The target was a bacterial DUF3221 domain-containing protein.

Target sequence: MKRWLSILAVLGCIVALSGCKNGNEAGQAYFNARVLEVNKEYVDVRCIEAFNSGISVDEEFSVTKDVVSAGGAPELNVDDNIRVVFNGDVMESDPLQIGTVYTIYLLDENGEVIPNN

Starting minibinder sequence: GLSKKEANALAAEYRKARRAYKKAIKAGASKEEIKRLLAEALALMEILLKYYKENPDPEKLKSFREFLEFVAKNQ

All structures and substitution effects described here were computed predictions, not measurements.

## Trial 1: Lys4 and Arg18

The substitutions Lys4 to Tyr and Arg18 to Tyr replaced two residues of the binder's first helix that formed salt bridges with target Asp89 and Glu92, respectively. The pair was predicted to be severely damaging relative to the starting design, which remained the template. No reliable pose emerged, probably because neutral rings could not replace the charge pairing with these acidic residues.

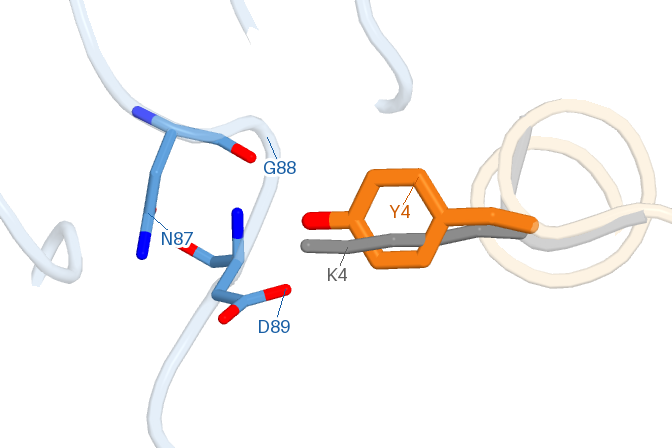
Lys4 to Tyr near target Asn87, Gly88 and Asp89, with the old side chain gray, the new one orange and target residues blue. In every panel, a dashed line is a polar contact in that particular model; a bond that most other predictions lack is treated as absent in the text.

## Trial 2: Ala9 and Glu59

Ala9 to Gln changed a first-helix residue that grazed target Ile14 and Gly54, while binder Glu59 to Gly changed a third-helix residue that grazed target Met91 and Glu92. The combination was predicted to be advantageous and became the template. Gln9 hydrogen-bonded to the backbone of target Asn52, and Gly59 stayed in faint contact with target Glu92. Either the amide's longer reach or the removal of a negative charge near Glu92 may have helped.

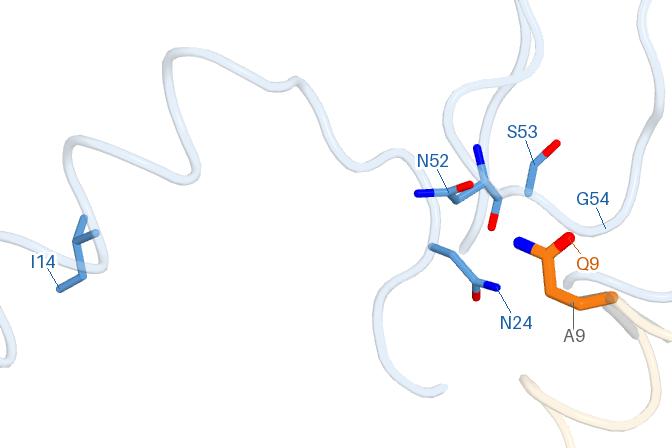
Ala9 to Gln, with target Ile14, Asn52 and Gly54.

## Trial 3: Lys60 and Ser63

Lys60 to Glu and Ser63 to Asn altered the third helix. Both original residues lay against target Glu92, and Lys60 also hydrogen-bonded to the backbone of target Val90. The predicted effect was severely damaging. The binder could not be placed reliably, plausibly because Glu60 removed a hydrogen-bond donor and brought like charges together.

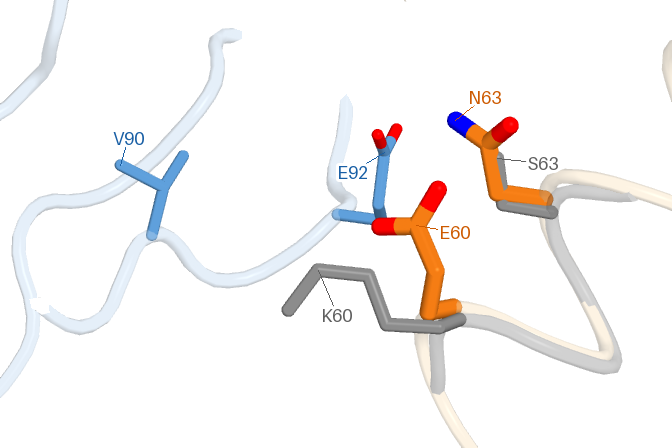
Lys60 to Glu and Ser63 to Asn, with target Val90 and Glu92.

## Trial 4: Lys5, Gln9, Lys35 and Ser63

This trial combined Lys5 to Leu, Gln9 to Ala, Lys35 to Arg and Ser63 to Phe. Lys5 and Gln9 had hydrogen-bonded to the target backbone at Asn24 and Asn52, Ser63 had rested against target Glu92, and Lys35 in the second helix had no lasting contact. Together they were predicted to be highly damaging, leaving no dependable pose. Lost hydrogen bonds or a bulky ring beside Glu92 could have been responsible.

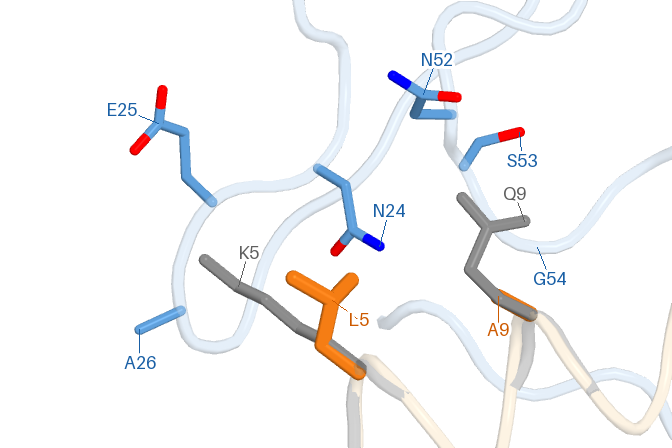
Lys5 to Leu and Gln9 to Ala, near target Asn24 and Asn52.

## Trial 5: Val71

Val71 to Leu enlarged a third-helix residue that had no stable contact with the target. Although conservative, the substitution was predicted to be severely damaging. Leu71 made no stable contact either, but the binder shifted position. The contacts did not explain the result, though altered packing between the binder's helices was one possibility.

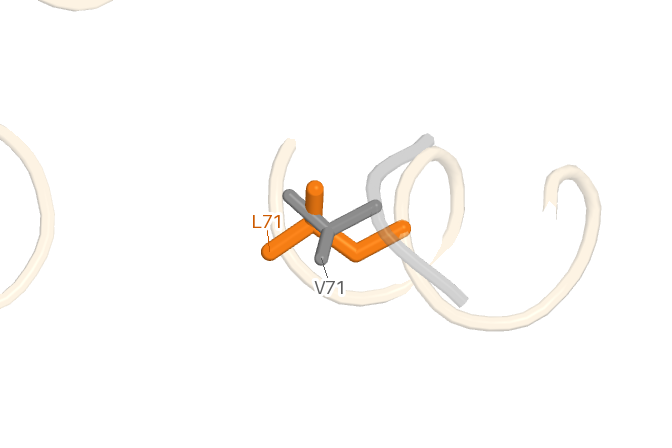
Val71 to Leu, with no target residue close enough to draw.

## Trial 6: Arg18 and Arg19

Arg18 to Asn and Arg19 to Gln replaced first-helix arginines that formed salt bridges with target Glu92 and target Glu59. This was predicted to be very damaging, and no trustworthy pose was found. The shorter, neutral amides presumably lacked the reach and charge to hold the two carboxylates.

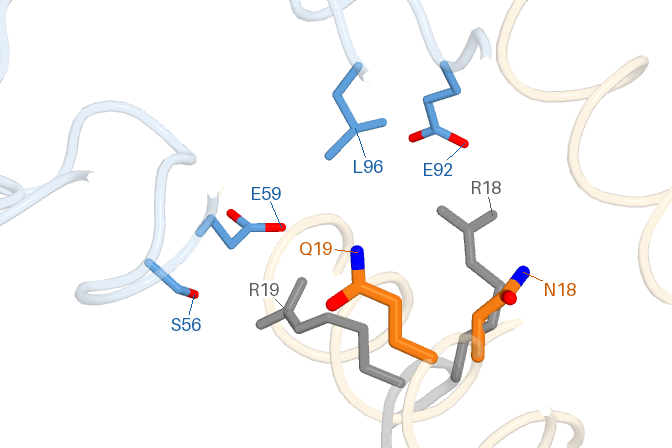
Arg18 to Asn and Arg19 to Gln, with target Glu59 and Glu92.

## Trial 7: Lys4, Lys5, Arg15 and Arg18

The first helix received Lys4 to Ala, Lys5 to His, Arg15 to Ala and Arg18 to Trp. Lys4, Lys5 and Arg18 had engaged target Asp89, Asn24 and Glu92, respectively. Arg15 had paired with target Glu59, hydrogen-bonded to the Gly54 backbone and lain against Val90 and Leu96. The set was predicted to be severely damaging. Placement became uncertain, likely because three salt bridges were removed at once.

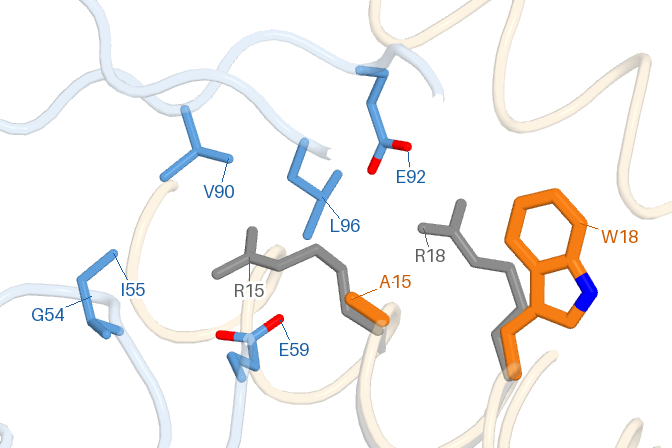
Arg15 to Ala and Arg18 to Trp, with target Gly54, Glu59, Val90, Glu92 and Leu96.

## Trial 8: Lys5, Ala12, Leu49 and Phe64

Lys5 to His and Ala12 to Met in the first helix accompanied Leu49 to Ala in the second and Phe64 to Tyr in the third. Lys5 had hydrogen-bonded to target Asn24, Ala12 had sat against target Gly54 and Ile55, and the other two had no persistent contact. Predicted to be advantageous, all four entered the template.

Met12 kept alanine's contacts and extended to target Ser56, whereas His5 only brushed target Asn24, Ala26 and Asn52. Ala49 and Tyr64 stayed off the interface. Target Asp89 exchanged its salt bridge with binder Lys4 for one with Lys60, and the like-charged binder Asp57 came close to it. Methionine's wider coverage of the target loop was a plausible benefit, but it was not tested alone.

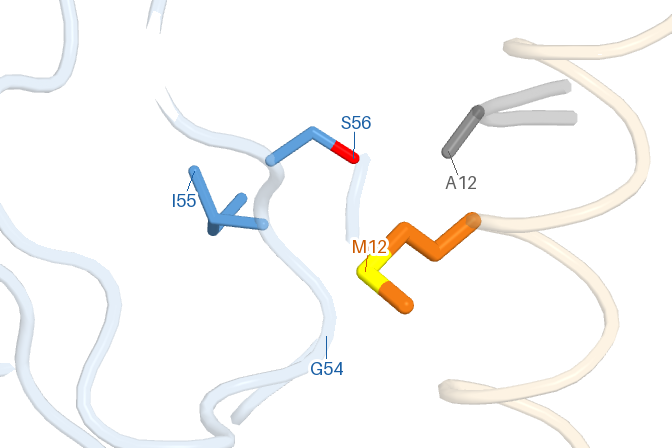
Ala12 to Met, with target Gly54, Ile55 and Ser56.

## Trial 9: Arg19

Arg19 to Asn shortened the side chain that lay along target Glu59 and paired with its charge. The substitution was predicted to be highly damaging. Asn19 hydrogen-bonded to target Ser56 and Glu59, but the binder moved. Asn8 switched its backbone partner from target Gly88 to Asn87, Met12 traded target Ile55 for Ser53, Gln9 lost its bond to target Asn52, and His5 gained one to target Gly27. Neutral hydrogen bonds apparently could not replace the longer, charged link.

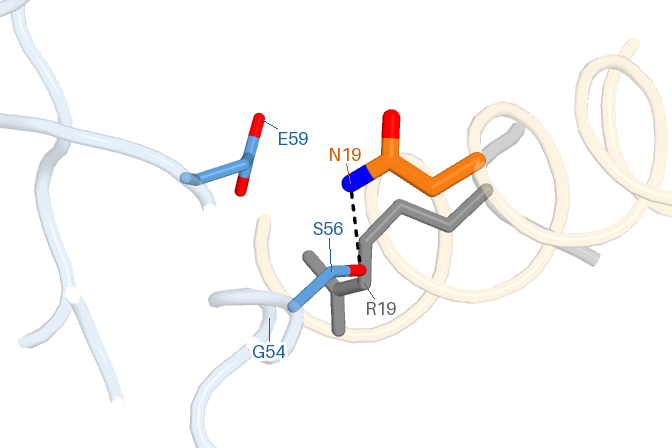
Arg19 to Asn, with target Gly54, Ser56 and Glu59.

## Trial 10: Tyr14 and Arg15

Tyr14 to His and Arg15 to Met changed neighbors in the first helix. Tyr14 had only skimmed target Glu92, while Arg15 had contacted target Gly54, Glu59, Val90 and Leu96. A severely damaging effect was predicted, with no reliable pose. Methionine could mimic arginine's hydrocarbon stem, so the missing charged tip was a likely cause, although His14 may have contributed.

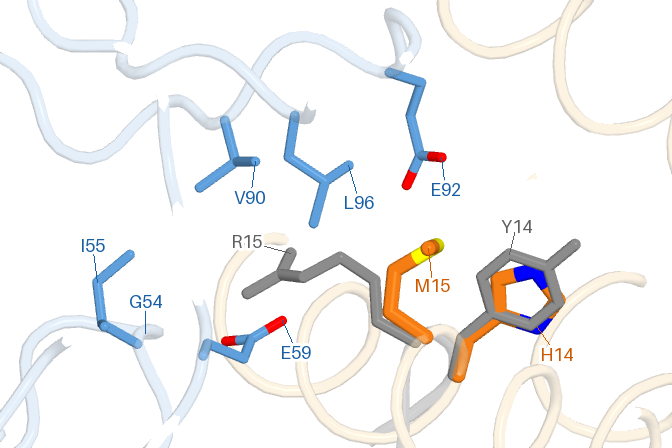
Tyr14 to His and Arg15 to Met, with target Gly54, Glu59, Val90, Glu92 and Leu96.

## Trial 11: Arg15

Arg15 to Asn changed only the arginine spanning target Gly54, Glu59, Val90 and Leu96. This alone was predicted to be severely damaging, and the binder had no well-defined placement. As with the alanine and methionine variants, the result suggested that this site needed length, positive charge and hydrogen-bond donors in one side chain.

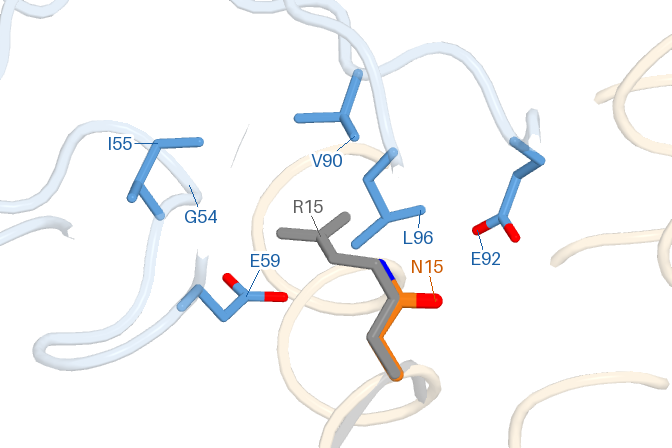
Arg15 to Asn, with target Gly54, Glu59, Val90 and Leu96.

## Trial 12: Asn55

Asn55 to Tyr put an aromatic ring in a binder loop, at a position without lasting target contact. It was predicted to be advantageous and was carried into the template. Tyr55 made no lasting contact either, so the contacts offered no explanation.

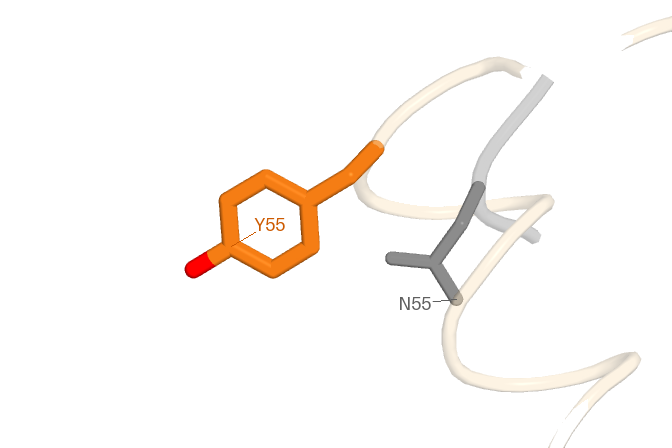
Asn55 to Tyr, with no target residue close enough to draw.

## Trial 13: Lys4, Gln9, Arg15 and Ala39

The substitutions were Lys4 to Ala, Gln9 to Arg, Arg15 to Met and Ala39 to Leu. In this template, Lys4 grazed target Ala26 and Asn87, and second-helix Ala39 grazed target Arg3. Gln9 lay against target Ile14 and hydrogen-bonded to both the backbone and side chain of Asn52, while Arg15 retained its network around target Glu59. The combination was predicted to be very damaging and gave no dependable pose. Losing Arg15 may have been sufficient, given trial 11.

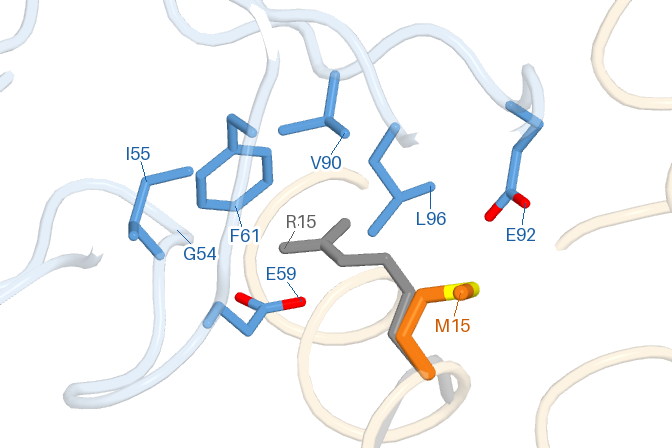
Arg15 to Met, with target Gly54, Glu59, Phe61, Val90 and Leu96.

## Trial 14: Asn8

Asn8 to Asp replaced the first-helix amide that hydrogen-bonded to the backbone of target Gly88. Despite the similar shape, it was predicted to be severely damaging. The binder adopted a different pose in which Asp8 had no stable contact. Aspartate probably could not donate the hydrogen bond and may have been repelled by target Asp89.

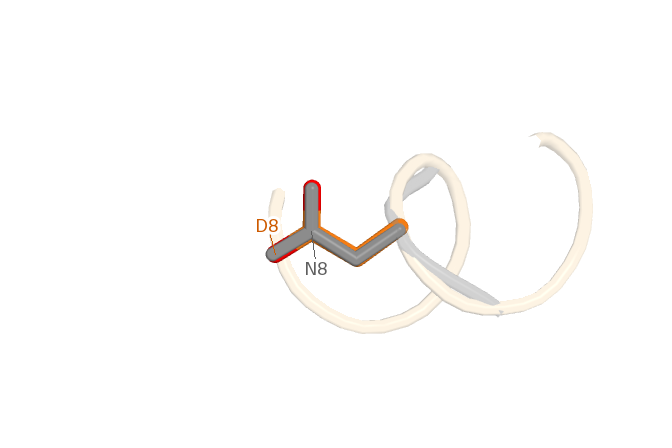
Asn8 to Asp, with no target residue close enough to draw.

## Trial 15: Arg19 again

Arg19 to Gln placed a neutral amide where arginine had paired with target Glu59. It was predicted to be damaging, though less dramatically than asparagine had been on the previous template. Gln19 held no persistent contact, while binder Lys16 settled against target Ser56. Both amide results pointed to the value of the salt bridge.

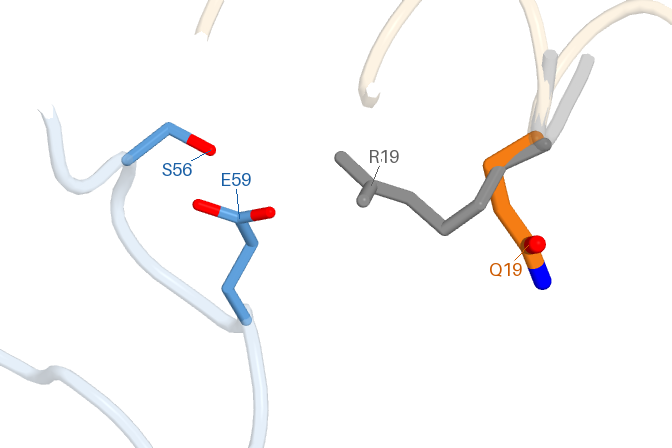
Arg19 to Gln, with target Ser56 and Glu59.

## Trial 16: Asn8, Leu10, Ala39 and Glu40

Asn8 to Ile and Leu10 to Val were combined with Ala39 to Ile and Glu40 to Lys. Asn8 had bonded to target Gly88, Leu10 had nestled against target Leu11 and Ile14, and the two second-helix residues had lightly touched target Arg3. The set was predicted to be highly damaging, with no reliable placement. Possible causes included the lost hydrogen bond, reduced hydrophobic packing and a new positive charge near Arg3.

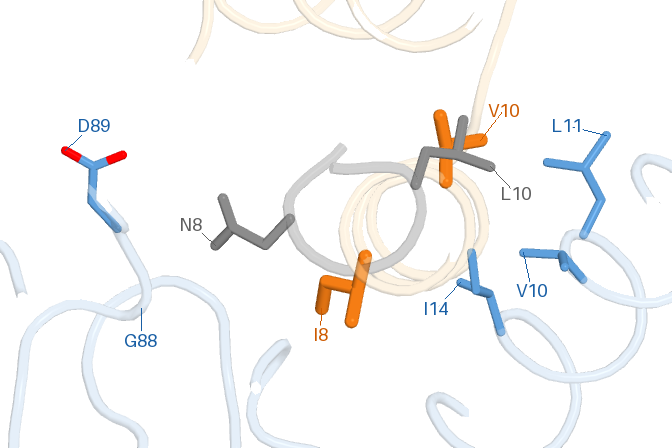
Asn8 to Ile and Leu10 to Val, with target Leu11, Ile14 and Gly88.

## The final design

The best design was the template from trial 12, predicted to be far better than the start and modelled with a confident interface. It carried Lys5 to His, Ala9 to Gln, Ala12 to Met, Leu49 to Ala, Asn55 to Tyr, Glu59 to Gly and Phe64 to Tyr.

Final sequence: GLSKHEANQLAMEYRKARRAYKKAIKAGASKEEIKRLLAEALALMEILAKYYKEYPDPGKLKSYREFLEFVAKNQ

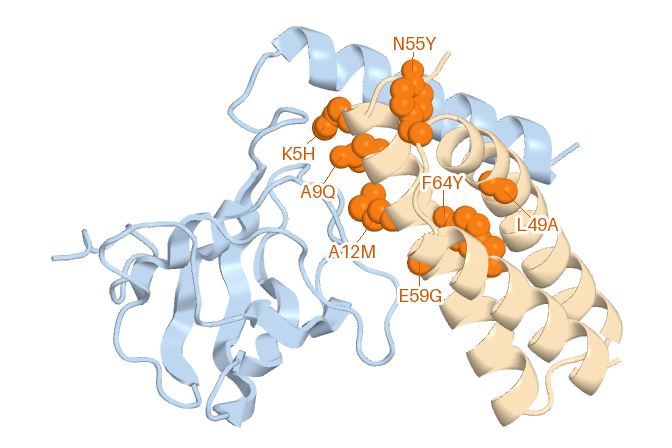
The final complex, with the target pale blue, the binder pale orange and side chains that differ from the start as orange spheres.

The predictions favored long, positive side chains facing the target's acidic residues. Single substitutions supported binder Arg15 and Arg19 at target Glu59, as well as the neutral amide of Asn8 at the target Gly88 backbone. Support for Arg18, Lys60 and a small polar Ser63 around target Asp89 and Glu92 came only from combined substitutions. The same was true of Gln9 at target Asn52, Met12 across target Gly54 to Ser56, and hydrophobic Leu10 against the target helix at Leu11 and Ile14.

The predictions disfavored shortening or neutralizing the interface arginines and placing an acid at binder position 8, or probably at 60. They also argued for keeping binder Val71, where even a conservative change away from the interface shifted the modelled pose.